Side-chain replacements in an antibody against a Clavicipitaceae SSCRP protein

The surface our antibody covers is made mostly of strands and the loops beside them, with acidic, basic and hydrophobic side chains close together. It belongs to an SSCRP protein from the fungal family Clavicipitaceae, and the sequence here may be just one domain of it. Every structure and every shift in binding comes from computation, and none has been checked by experiment.

The target sequence is: MLAIRMLASVAALATATHALTIRNAHVADFRLYGEQGCFADNQGIWTVISEDFAPNECKGLNGYVPRSIRNQDTNPGCTLSFYTDEACSTAGKRDCAPGQCCDSAQGWKAWSMVC

The starting antibody, an Fv with VH and VL chains, is: VH: QVQLVQSGAEVKKPGSSVKVSCKASGGSFNNRDVSWVRQAPGQGLEWMGWINPHFGITNYAQKFQGRVIITADESSNTAYMELNSLKSEDTAVYYCAKEMEAIPGTGGKLFDFAFDIWGQGTMVTVSS VL: DIVLTQTPLSLPVSLGDQASISCRSSQSLLNSRGNNLLHWYLQKPGQSPKLLIYKASNRYSGVPDRFSGSGSGTDFTLKISRVEAEDLGVYFCSQALNSPPITFGAGTKLELK

Numbering runs sequentially along each chain. Antibody residues carry a VH or VL label, and unlabelled residues belong to the target. At the outset, VH lies against Arg31, Gln72, Asp73, Pro98 and Gly99, while VL covers the stretch from Phe39 to Gln43, along with Tyr64. We compare each mutant with the running best, beginning with this design.

Mutant 1. We change VH Asn31 to Arg and VL Leu97 to Ile, and the antibody is predicted to bind more tightly. In CDR-H1, the asparagine hydrogen-bonds to Asp73. The longer, positively charged arginine makes a salt bridge there, and also rests against His26 and hydrogen-bonds to Asn75. In CDR-L3, isoleucine keeps leucine's backbone hydrogen bond with Asn42. Nearby, VH His54 now meets Asp73, and VL Ser99 bonds to the Phe39 backbone. The arginine looks the likelier cause, though the replacements arrive together. Both are carried forward in the new running best.

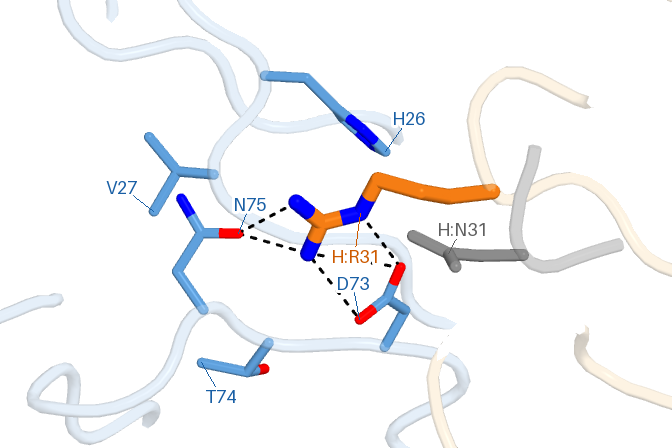
VH Asn31 to Arg beside His26, Asp73 and Asn75, with the old side chain gray, the new one orange and target residues blue. Here and below, any dashes link polar atoms that lie close in one sampled model; the text follows the consensus of the predictions, so the two can differ.

Mutant 2. With VH Asn30 to Gly and VL Ala96 to Ser, predicted binding is about the same. The asparagine, in CDR-H1, only grazes His26, so glycine gives up little. VL position 96, in CDR-L3, bonds to Asn42 through its backbone, which serine does as well as alanine. Elsewhere, VH Arg32 settles against Ile45, while VH Asp33 loses a salt bridge to the target's Arg31 and VH His54 leaves Asp73. The running best stays.

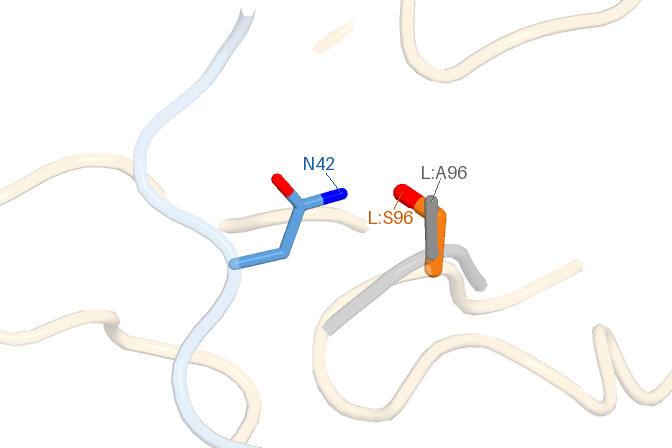
VL Ala96 to Ser, shown with the target's Asn42.

Mutant 3. Next come VL Asn31 to Ser and VL Ile97 to Phe, a mutant predicted to bind much more weakly. The asparagine in CDR-L1 hydrogen-bonds to the backbone of Asn42, and the shorter serine hardly reaches that loop. Phenylalanine retains the backbone bond to Asn42 and adds contact with Asp41. The missing asparagine bond is a plausible cause, but a bulky ring beside an acidic loop could also contribute. We keep neither.

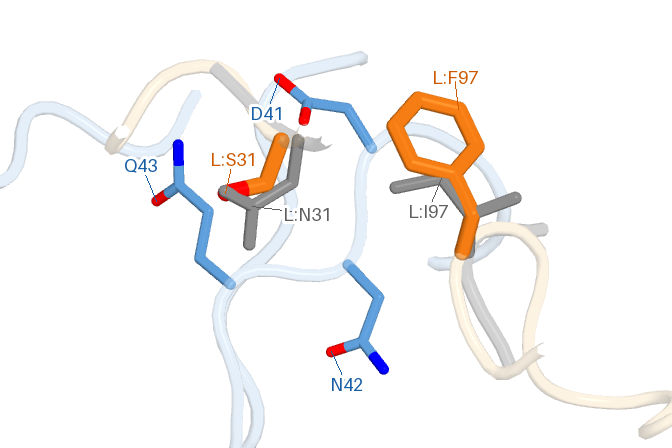
VL Ile97 to Phe and VL Asn31 to Ser, near Asp41, Asn42 and Gln43.

Mutant 4. Changing only VH Arg31 to Lys gives weaker predicted binding. Lysine preserves the salt bridge with Asp73 and the hydrogen bond to Asn75, but it no longer lies against His26. VH His54 also slips off Asp73, although VH Leu110 picks up Trp46. We can infer that charge is only part of the story, and that arginine's broad, flat guanidinium group adds useful packing. Arginine stays.

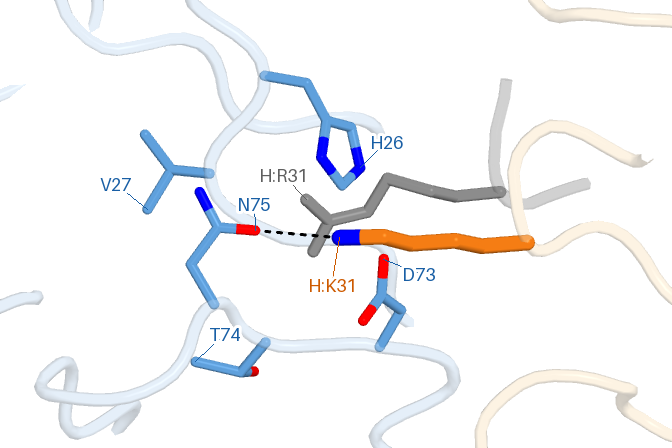
VH Arg31 to Lys, with His26, Asp73 and Asn75 of the target.

Mutant 5. VH Glu99 to Gln, in CDR-H3, is predicted to bind more weakly than the running best. Glutamate forms a salt bridge with the target's Arg31, whereas glutamine, similar in size but neutral, scarcely contacts it. CDR-H3 gains contacts with Ile45 and Trp46, while VH Arg31 loses His26 and VH His54 loses Asp73. Since this replacement comes alone, the negative charge very likely matters, and we retain glutamate.

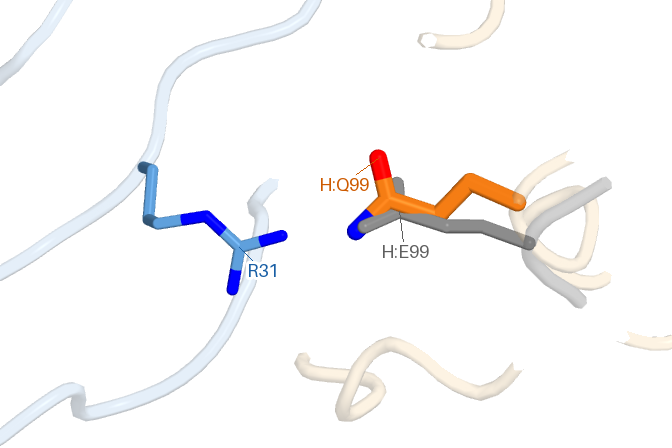
VH Glu99 to Gln, opposite the target's Arg31.

Mutant 6. Now take VL Pro100 to Met, which is predicted to bind more tightly. Both residues merely brush Phe39 from CDR-L3. Elsewhere, VH His54 loses contact with Asp73, and VL Asn98 loses a hydrogen bond to the Asp41 backbone, so the contacts do not explain the gain. Removing proline's ring may let the loop settle differently, but that is a guess. This becomes the running best.

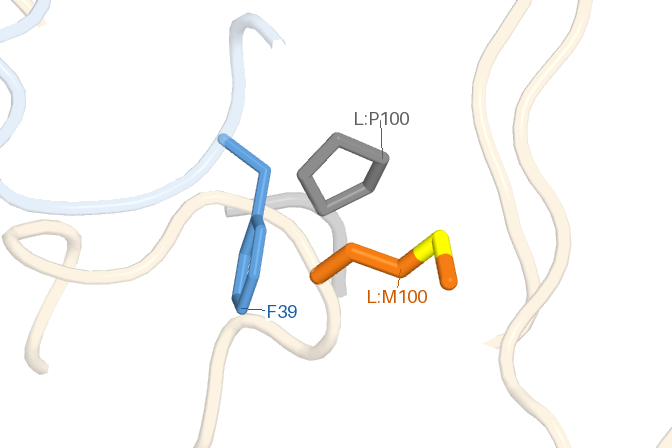
VL Pro100 to Met, next to the target's Phe39.

Mutant 7. For VH Gly108 to Ser together with VL Asn31 to Val, predicted binding is far weaker. The model cannot place this mutant reliably, so we have no new contacts to read. Beforehand, the glycine in CDR-H3 sits at the edge of Asn62, and the asparagine bonds to the Asn42 backbone. Valine's side chain cannot make that bond, and serine may restrict a loop shape that glycine allows. Either could be responsible, and both are dropped.

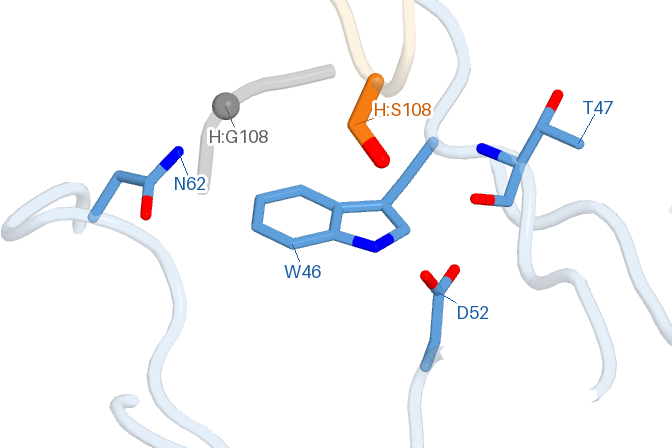
VH Gly108 to Ser, laid onto the earlier design's pose near Trp46, Thr47, Asp52 and Asn62.

Mutant 8. VH Phe111 to Tyr and VL Leu37 to Met leave predicted binding essentially unchanged. In CDR-H3, phenylalanine skims Gly44 and Ile45. With tyrosine, the backbone there hydrogen-bonds to the Ile45 backbone, and VH Leu110 also leans on Ile45. In CDR-L1, however, methionine gives up most of leucine's contact with Asn42. The effects may cancel, or each may be small. We stay with the running best.

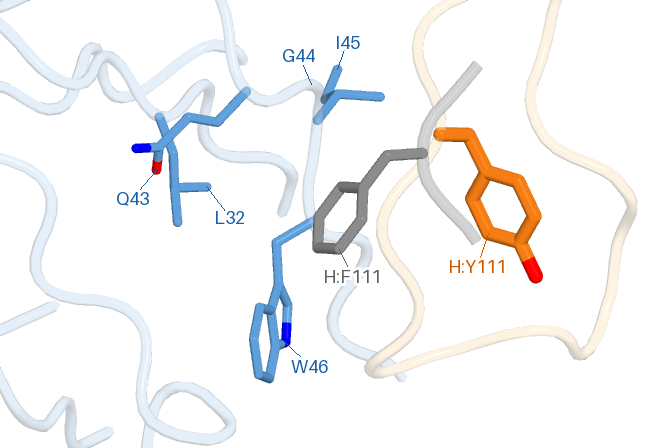
VH Phe111 to Tyr, beside Gly44, Ile45 and Trp46.

Mutant 9. Here we make VH Arg31 to His and VH Asp33 to Trp, and the result is predicted to bind much more weakly. No trustworthy pose emerges. In the running best, these CDR-H1 residues form salt bridges, the arginine with Asp73 and the aspartate with the target's Arg31, and they hydrogen-bond to Asn75 and Gln72 respectively. Histidine is shorter than arginine and mostly neutral, while tryptophan is large and uncharged. Lost charge pairing, perhaps with crowding, would explain the drop, though we cannot apportion it. Neither is kept.

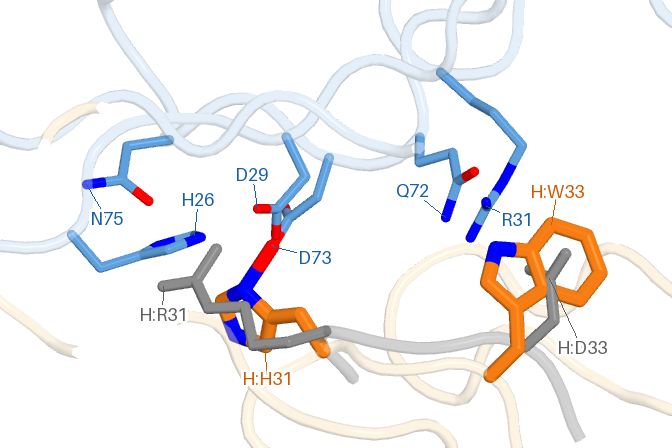
VH Arg31 to His and VH Asp33 to Trp, with the target's Arg31, Gln72, Asp73 and Asn75.

Mutant 10. Predicted binding falls sharply with VH Phe55 to Leu and VL Asn31 to Leu. The complex is too uncertain to inspect. The original phenylalanine, in CDR-H2, spreads across Gln72, Asp73, Pro98 and Gly99, which a smaller leucine may cover less well. Leucine in VL cannot supply the side-chain hydrogen bond to Asn42. Serine, valine and leucine at VL position 31 all accompany large predicted losses, which points to the asparagine, although each comes with a second replacement. The running best stands.

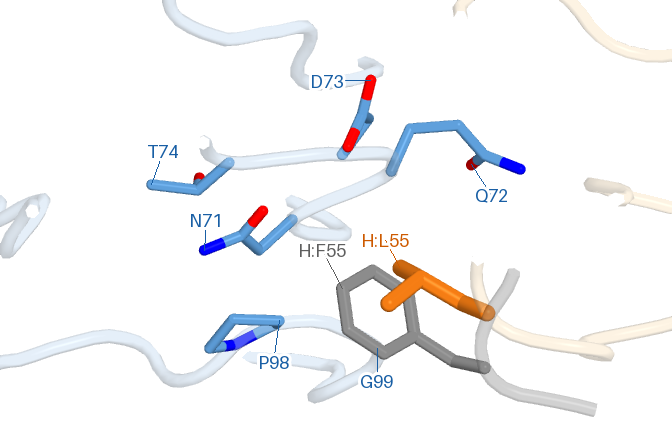
VH Phe55 to Leu, among Gln72, Asp73, Pro98 and Gly99.

Mutant 11. On its own, VH Asn52 to Tyr is predicted to bind more weakly. This CDR-H2 asparagine hydrogen-bonds to the backbone of Gln72. Tyrosine instead lies against Gln72 and Asp73 and hydrogen-bonds to Asp73, while VL Ile97 gains contact with Asp41. More contact need not help: a compact amide bonded to the backbone apparently suits this spot better than a large ring. Asparagine remains.

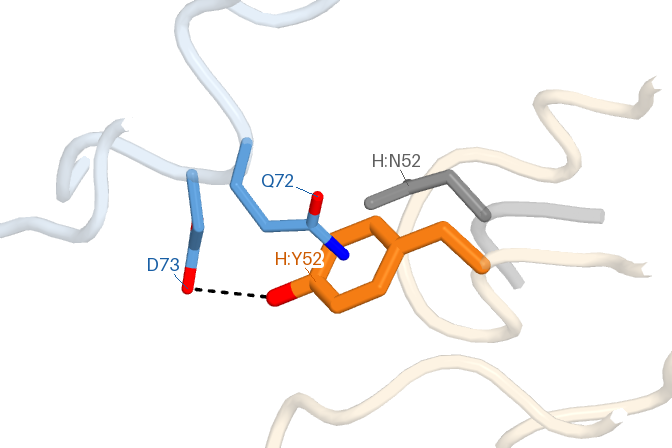
VH Asn52 to Tyr, facing Gln72 and Asp73.

Mutant 12. Combining VH His54 to Lys with VL Ser99 to Asp gives a mutant predicted to bind much more tightly. The histidine in CDR-H2 is only in passing contact with Asp73, whereas lysine forms a salt bridge with it. In CDR-L3, aspartate keeps the backbone-to-backbone bond with Phe39, gives up serine's side-chain bond there, and both touches and hydrogen-bonds to Tyr33. VH Leu110 also gains Ile45, and VL Ile97 and VL Asn98 engage Asp41. Either replacement, or both, could drive the gain, and we carry both into the new running best.

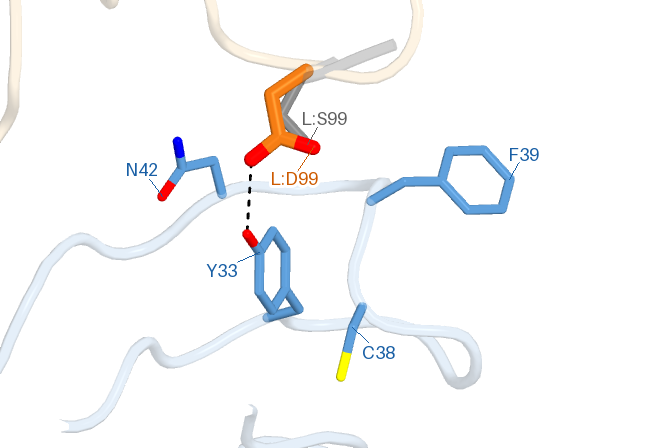
VL Ser99 to Asp, shown with Tyr33 and Phe39.

Mutant 13. VH Leu110 to Ile plus VL Arg33 to Lys makes no clear difference to predicted binding. Leucine in CDR-H3 nestles against Leu32, Ile45, Trp46 and Tyr64, and isoleucine fills much the same hydrophobic patch, trading Ile45 for Gly44. In CDR-L1, lysine lies along Gln43 and Tyr64 as arginine does, but hydrogen-bonds to the backbone of Gly63 instead of Gln43. VH Gly108 loses a bond to Asn62. These similar side chains seem tolerated together, and the running best is unchanged.

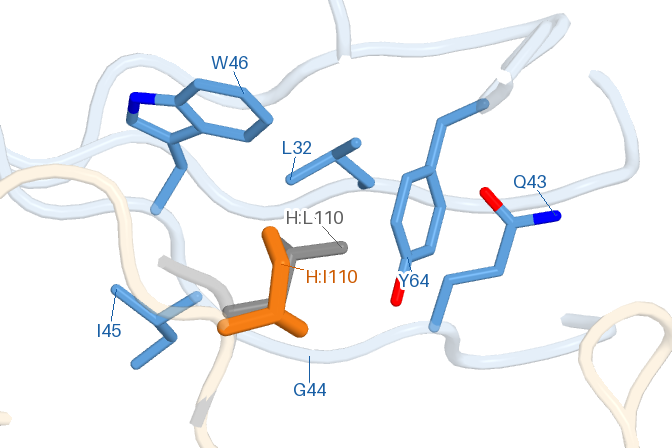
VH Leu110 to Ile, amid Leu32, Gly44, Ile45, Trp46 and Tyr64.

Mutant 14. With VH Phe111 to Gly, the antibody is predicted to bind more weakly. In the running best, the phenylalanine's backbone hydrogen-bonds to that of Ile45, but glycine holds no stable contact. VH Leu110 lets go of Leu32 and Ile45, and VH Gly108 of Asn62, although VH Phe113 meets the target's Arg31. Since tyrosine appears acceptable here, an aromatic side chain may help hold CDR-H3 in shape, while glycine loosens it. We keep phenylalanine.

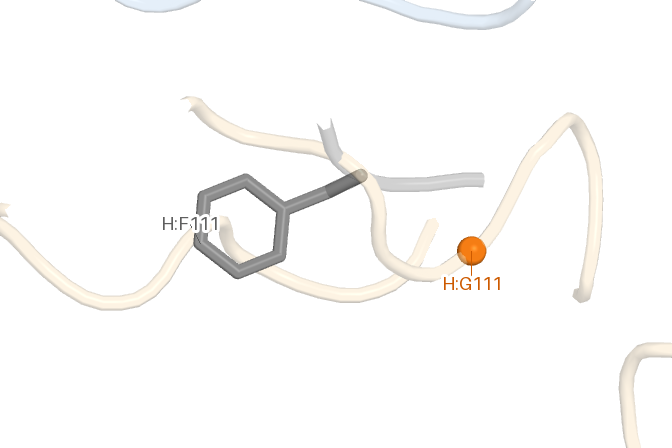
VH Phe111 to Gly, with the old antibody laid onto the new pose and no target residue near enough to draw.

The best design overall is mutant 12, which has a confidently modelled interface and is predicted to bind much more tightly than the start. It carries VH Asn31 to Arg, VH His54 to Lys, VL Leu97 to Ile, VL Ser99 to Asp and VL Pro100 to Met.

Its sequence is: VH: QVQLVQSGAEVKKPGSSVKVSCKASGGSFNRRDVSWVRQAPGQGLEWMGWINPKFGITNYAQKFQGRVIITADESSNTAYMELNSLKSEDTAVYYCAKEMEAIPGTGGKLFDFAFDIWGQGTMVTVSS VL: DIVLTQTPLSLPVSLGDQASISCRSSQSLLNSRGNNLLHWYLQKPGQSPKLLIYKASNRYSGVPDRFSGSGSGTDFTLKISRVEAEDLGVYFCSQAINDMPITFGAGTKLELK

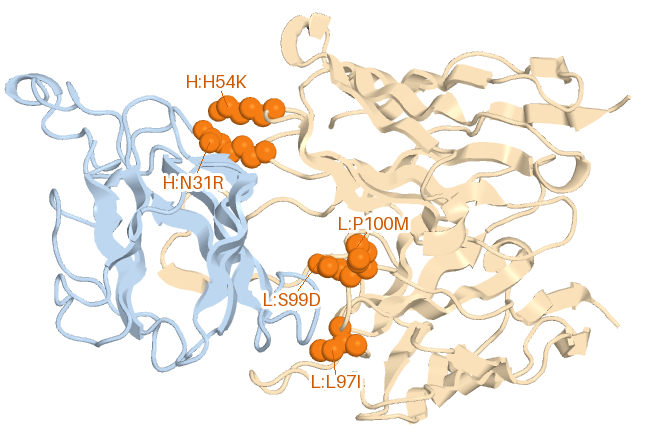
The whole final complex, with the target pale blue, the antibody pale orange and the side chains that differ from the start as orange spheres.

So what does this target want? The predictions favor complementary charges: VH Arg31 and VH Lys54 at Asp73, with arginine preferred to lysine at the former, and acidic VH Asp33 and VH Glu99 at the target's Arg31. They favor compact amides that bond to the target's backbone, VH Asn52 at Gln72 and probably VL Asn31 at Asn42. They also favor an aliphatic side chain at VH 110 on the patch around Trp46, and an aromatic one at VH 111. VL Asp99 at Tyr33 and VH Phe55 at Pro98 belong in the picture, though neither is tested alone, and VL Met100 is preferred to proline for reasons that remain unclear. The predictions argue against neutralizing the salt bridges, putting a bulky ring at VH 52, giving up the amide at VL 31, or stripping VH 111 down to glycine.